# Reading a minibinder interface on a bacterial TRASH domain protein

The surface this binder covers is a patchwork of short strands, loops and a stretch of helix, where hydrophobic side chains lie among polar and charged ones. It belongs to a bacterial target, the TRASH transcription regulator C-terminal prokaryotic domain-containing protein.

Target sequence: MAEAKSVRQVEASKVCMVNDTVFDRDQIAVEVGGKTYYGCCPMCKDRLNQDASIRKATDPISGAEVDKAAAIIGADESGKVYYFETEENLHKHMGH

Starting minibinder, 82 residues: DLEGMRELFRSEDGKFAIYIYADTKRAEMRVRDGKEVYPNSMSARPMLAMLERNRDFIMEMGNLSEAQADELIRKMKEVVAQ

Co-folded model of the target and the binder:
């Protein structure tokens, strides 16, 4: 369980949703089915367009499937991001 | 602008490279697609973690062998450990 780490909320536009990492610059916006995803390079953009499974994640608090385009996103010290269905779940992860 | 950066790793086809800033605390991953270059910077320790979590994808992106991926990770670990 990833708990007690300094997890902070981050903007989706700074996240590559293929490698699940936050960077210090805007990522490439990728429009799929009226939703916006983000990736760090053209290969990531192609993956997001072609693979529905990479557009989904599991909320570590609830275990629910989350669409990355609608998720509340938190990052730990390593830059790894976690996708939450609600802000409340993000806060539970931070507060553990 | 390469002032204060050194190349740590470059794939054989030149499509993937890692640079380290002079202060050795920041890294820049560069991905080339044709004439376009996609730079992404972050602290070196987070960069190492990202490379380890996404080894297979990084190998695909740079057409790396297992040995080349090991070399990349080893070099990054040396930077982080300084």

The binder's third and fourth strands meet the target around F23, D24, I28, C41 and P42, while its first helix lies across N19, T21, M43, S78 and K80. Every structure and binding change here comes from computation, not from experiment.

Each candidate carries one or more replacements and is compared with the parent, the best design so far. Numbered positions always refer to the binder.

## P to N at position 46

What happens when a helix proline becomes asparagine?

Prediction: The replacement is predicted to improve binding. Proline only rests against target S78, whereas asparagine keeps that contact and hydrogen bonds to the backbone of E77 and S78. Satisfying this loop's backbone plausibly outweighs the binder's lost contacts with target R25 and C40. N46 is carried forward.

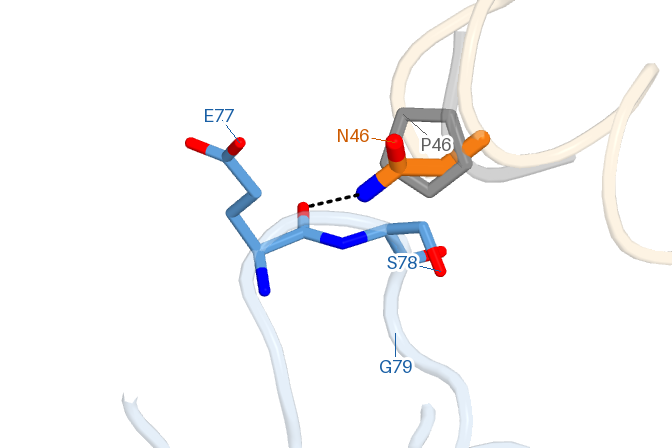
P to N at position 46 beside target E77, S78 and G79, with the old side chain gray, the new one orange and target residues blue. Only one of the repeated predictions is pictured each time, with dashes for its possible hydrogen bonds; the text follows the consensus of the predictions, so the two can differ.

## M to V at position 29, D to E at 33, R to K at 53

How do three conservative replacements in the third strand and helix add up?

Prediction: Together they are predicted to impair binding severely. Valine loses methionine's faint contact with target F23, while glutamate still meets P42. Lysine trades arginine's contacts with target T21 and K80 for a hydrogen bond to the N19 backbone, and binder N46 releases E77. No single replacement can be blamed.

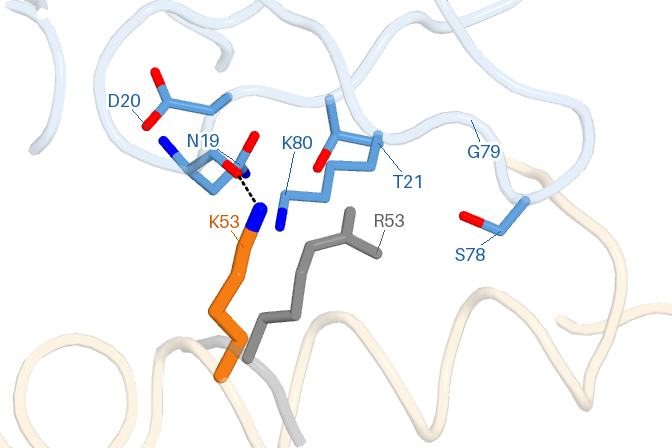
R to K at position 53 near target N19, T21 and K80.

## Y to F at position 38

Does this fourth-strand tyrosine need its hydroxyl?

Prediction: Modelled binding is essentially unchanged. Both rings lie against target I28, C41 and P42, suggesting that the hydroxyl adds little. The parent keeps tyrosine.

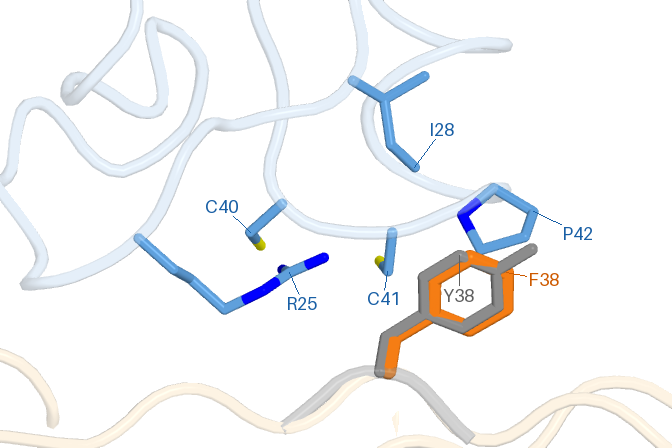
Y to F at position 38 with target I28, C41 and P42.

## Y to D at position 38

Can a small acid take the same spot?

Prediction: Aspartate is predicted to impair binding. It leaves target I28, C41 and P42 and merely grazes R25. Read alongside phenylalanine, this suggests that the nonpolar patch needs the coverage a ring provides.

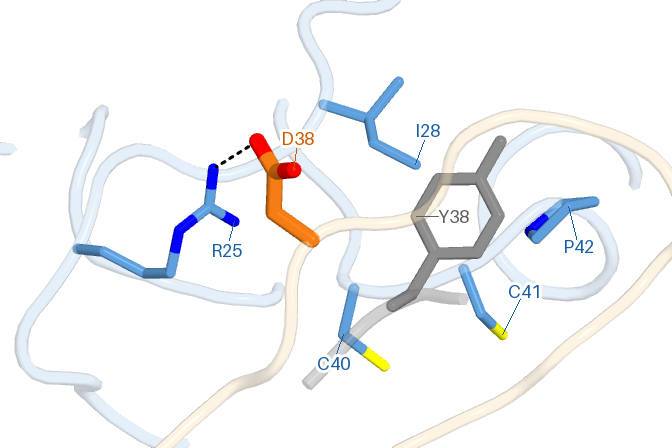
Y to D at position 38 with target R25, I28, C41 and P42.

## M to Q at position 61

What does a polar side chain do this far along the helix?

Prediction: Little changes in predicted binding. Glutamine is about as long as methionine and still leans on target M43, which may explain the tolerance. Binder N46 loses its hydrogen bond to the S78 backbone without evident cost. The parent stays.

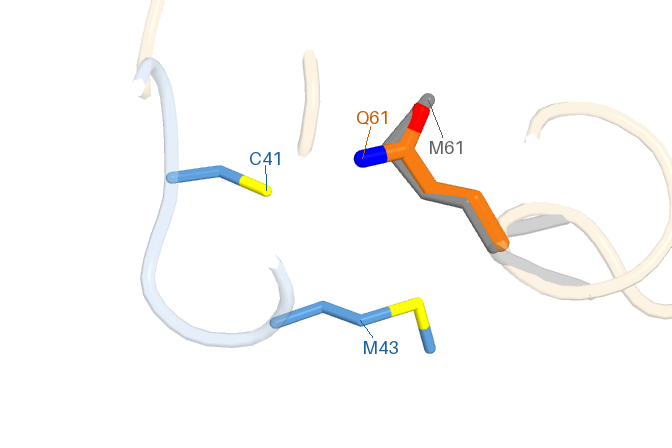
M to Q at position 61 beside target C41 and M43.

## D to N at position 33

Does the charge on this third-strand residue matter?

Prediction: Removing it leaves computed binding about level. Aspartate and asparagine have similar shapes and both touch target P42, which offers no charge to pair with. Aspartate remains.

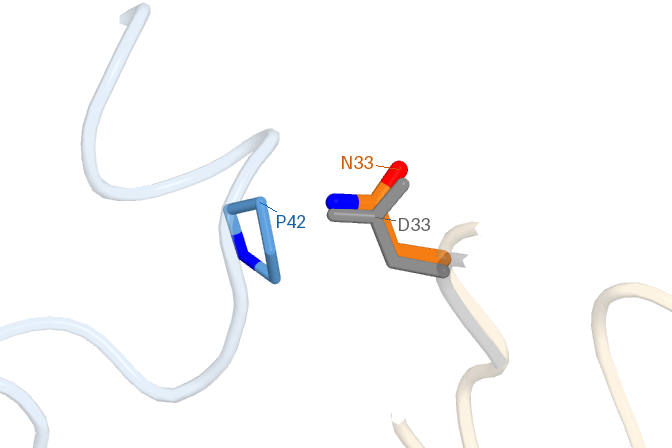
D to N at position 33 beside target P42.

## M to H at position 50

How does a small ring fare in the middle of the helix?

Prediction: Histidine is predicted to improve binding. The parent's methionine meets target N19 and T21, and histidine also reaches F23. Binder N54 gains a hydrogen bond to T21 and binder F57 picks up N19 and C40, though N46 loses its bond to S78. A flat ring may seat the helix better than a flexible chain. H50 joins the parent.

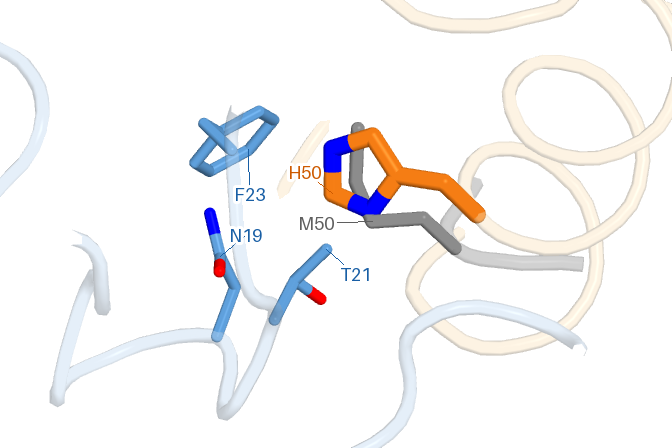
M to H at position 50 with target N19, T21 and F23.

## D to L at position 33, N to T at 40, S to H at 41

What follows from changing the third and fourth strands at once?

Prediction: The candidate is predicted to impair binding greatly. Leucine leaves target P42 and only brushes C41. Threonine loses asparagine's hydrogen bond to Q27 and most of its contact with F23, while histidine presses closer to D24 than serine does. Binder R26 loses its salt bridge to D24, and binder Y38 slips off I28 and C41. The disruption is broad, with no isolated cause.

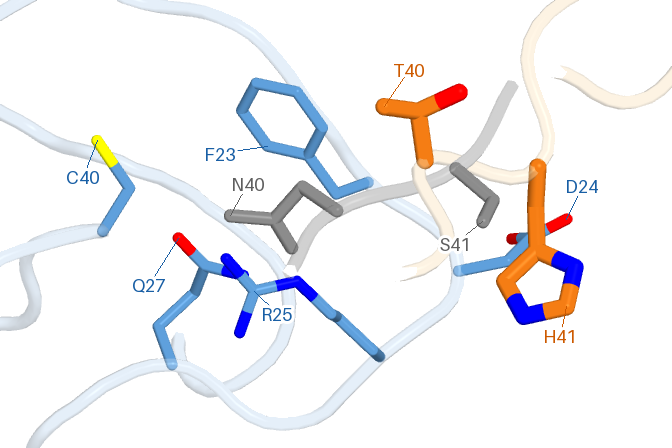
N to T at position 40 and S to H at 41 near target F23, D24 and Q27.

## D to S at position 1, M to I at 42, M to L at 61

What comes of a new first residue and branched side chains in the fourth strand and helix?

Prediction: This combination is predicted to improve binding. Position 1 stays clear of the target, isoleucine keeps methionine's contact with target F23, and leucine holds M43 but drops C41. Binder M29 now reaches F23, while binder F57 leaves C40. These modest shifts do not explain the gain or assign credit. All three replacements are carried forward.

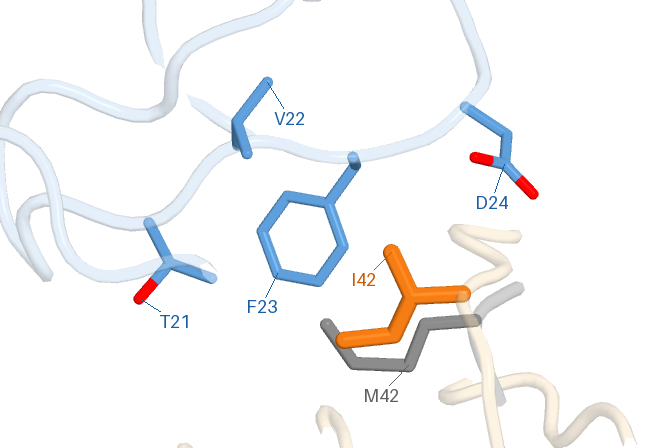
M to I at position 42 near target T21, V22 and F23.

## D to E at position 13, I to N at 42, N to P at 46

What if proline returns to the helix alongside loop and strand replacements?

Prediction: Expected binding is heavily impaired. Position 13 stays off the interface. Asparagine at 42 exchanges contact with target F23 for a hydrogen bond to the V22 backbone, and proline touches S78 but cannot donate a bond to E77. Binder S41 gains a bond to D24 as binder N54 loses one to T21. Proline probably contributes, given the first candidate, but its share is unknown.

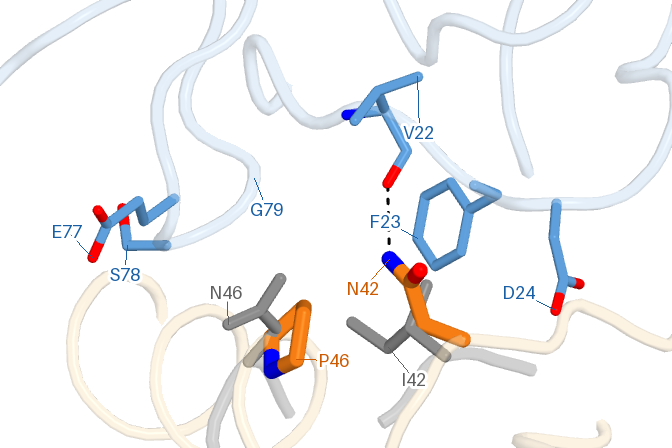
I to N at position 42 and N to P at 46 with target V22, F23, E77 and S78.

## H to W at position 50

How does a larger ring do here?

Prediction: Tryptophan is predicted to impair binding. It still covers target N19, T21 and F23, but hydrogen bonds to N19, whereas the parent's histidine bonds to T21. Binder N54 loses its bonds to N19 and T21, and binder F57 leaves N19. The extra bulk seems to disturb its neighbors, so histidine stays.

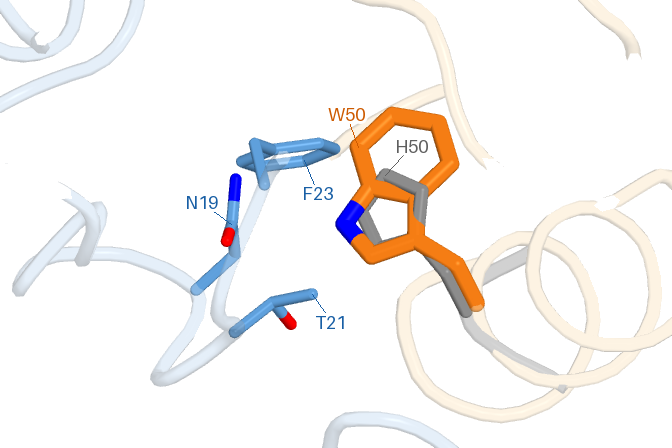
H to W at position 50 with target N19, T21 and F23.

## S to L at position 41

Is there room for leucine in the fourth strand?

Prediction: Binding is predicted to hold steady. The hydrogen bond to target D24 survives, as it joins backbone to backbone. Leucine adds contact with D24, but binder R26 loses its salt bridge there, and the effects may cancel. Serine stays.

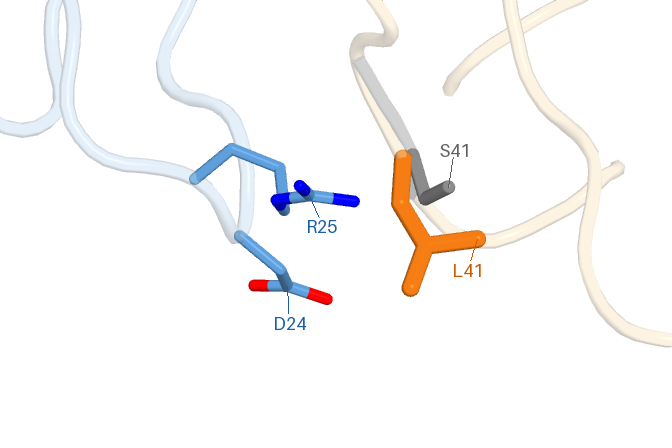
S to L at position 41 beside target D24 and R25.

## Y to W at position 38, N to D at 46, F to L at 57

What happens with a bigger strand ring, plus an acid and a leucine in the helix?

Prediction: The set is predicted to impair binding sharply, and the model cannot place the binder reliably, so its new contacts are unknown. In the parent, Y38 covers target I28, C41 and P42, N46 bonds to E77, and F57 spans V18, N19, M43 and C44. Any of the replacements could be responsible.

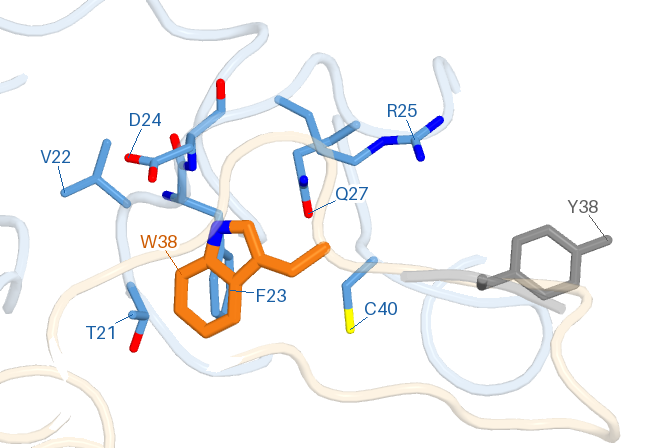
Y to W at position 38, laid onto the parent's pose, with target F23, R25, Q27 and C40.

## H to F at position 50

Does this helix ring have to be polar?

Prediction: Phenylalanine makes no appreciable difference to predicted binding. It covers target N19, T21 and F23, although the T21 hydrogen bonds from positions 50 and 54 disappear and binder F57 leaves N19. With methionine and tryptophan both faring worse than histidine, a moderately sized ring appears to matter more than polarity. Histidine remains.

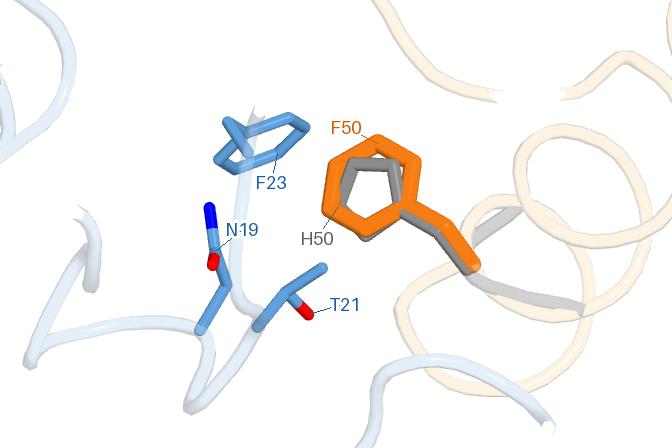
H to F at position 50 with target N19, T21 and F23.

## F to W at position 57

What does enlarging the other helix ring do?

Prediction: Modelled binding stays much the same. Tryptophan keeps target N19, M43 and C44 and swaps V18 for C40, so this largely nonpolar patch seems to accept either ring. The parent keeps phenylalanine.

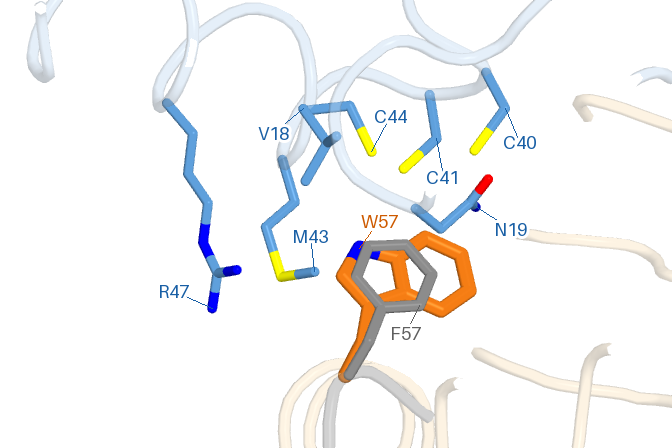
F to W at position 57 with target V18, C40, M43 and C44.

## R to Y at position 53

Can an aromatic residue stand in for the helix arginine?

Prediction: This lone replacement is predicted to impair binding severely. Arginine hydrogen bonds to target T21 and S78 while lying along K80, but tyrosine touches and bonds to K80 alone. Binder N46 also releases E77, and new contacts from binder A49 to S78 and F57 to C40 do not compensate. Arginine's reach and multiple donors probably tie this region together.

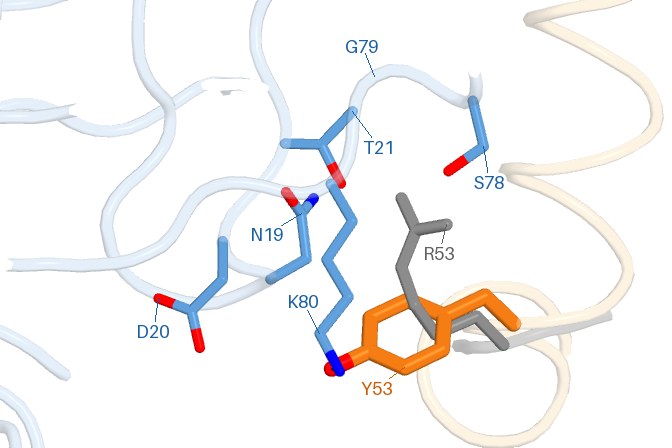
R to Y at position 53 with target T21, S78 and K80.

## N to Q at position 40, N to L at 46, H to L at 50

How does a longer strand amide combine with two helix leucines?

Prediction: A large impairment of binding is predicted. Glutamine keeps target F23 and Q27 and adds R25, but touches C40 without the backbone hydrogen bond. The leucines retain S78, T21 and F23, yet lose N19 and the bonds to E77 and T21. Binder M29, S41 and N54 also lose their links to F23, D24 and T21, respectively. Lost hydrogen bonds are a plausible collective cause.

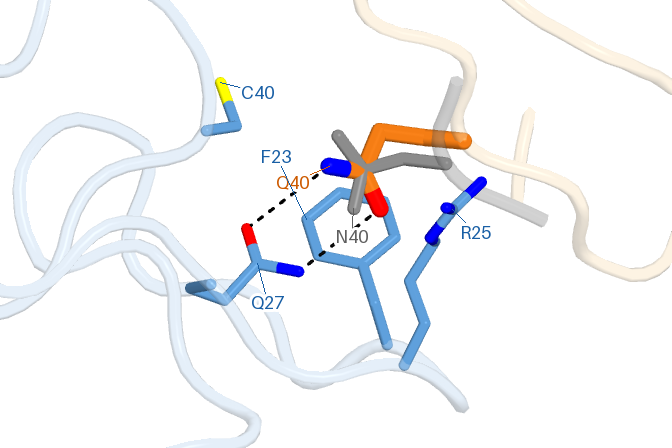
N to Q at position 40 with target F23, R25, Q27 and C40.

## The final design and what this target wants

The best design carries S1, I42, N46, H50 and L61. It is predicted to improve binding greatly over the start, with a confidently modelled interface.

Final sequence: SLEGMRELFRSEDGKFAIYIYADTKRAEMRVRDGKEVYPNSISARNMLAHLERNRDFIMELGNLSEAQADELIRKMKEVVAQ

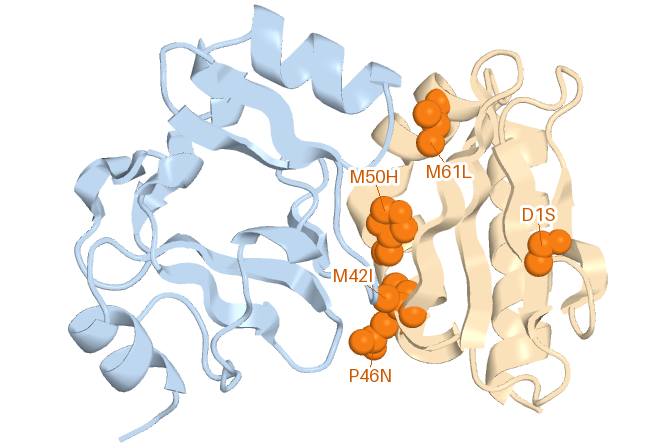
The final complex, with the target pale blue, the binder pale orange and side chains that differ from the start as orange spheres.

Along the helix, the predictions favor asparagine at 46 to bond with the target's E77 backbone, a modest ring such as histidine or phenylalanine at 50 over N19, T21 and F23, and arginine at 53 bridging T21 and S78. Position 57 accepts phenylalanine or tryptophan against M43 and C44.

On the strands, they favor tyrosine or phenylalanine at 38 over target I28, C41 and P42. Binder N40 and I42 meet F23, and binder R26 and E60 form salt bridges with D24 and R47, though none is tested alone. Positions 33, 41 and 61 each tolerate the single replacement tried.

The predictions argue against aspartate at 38, tryptophan at 50, tyrosine at 53 and proline at 46. They also discourage combinations that strip away the hydrogen bonds to target T21, Q27 or E77, even when the replacements look conservative.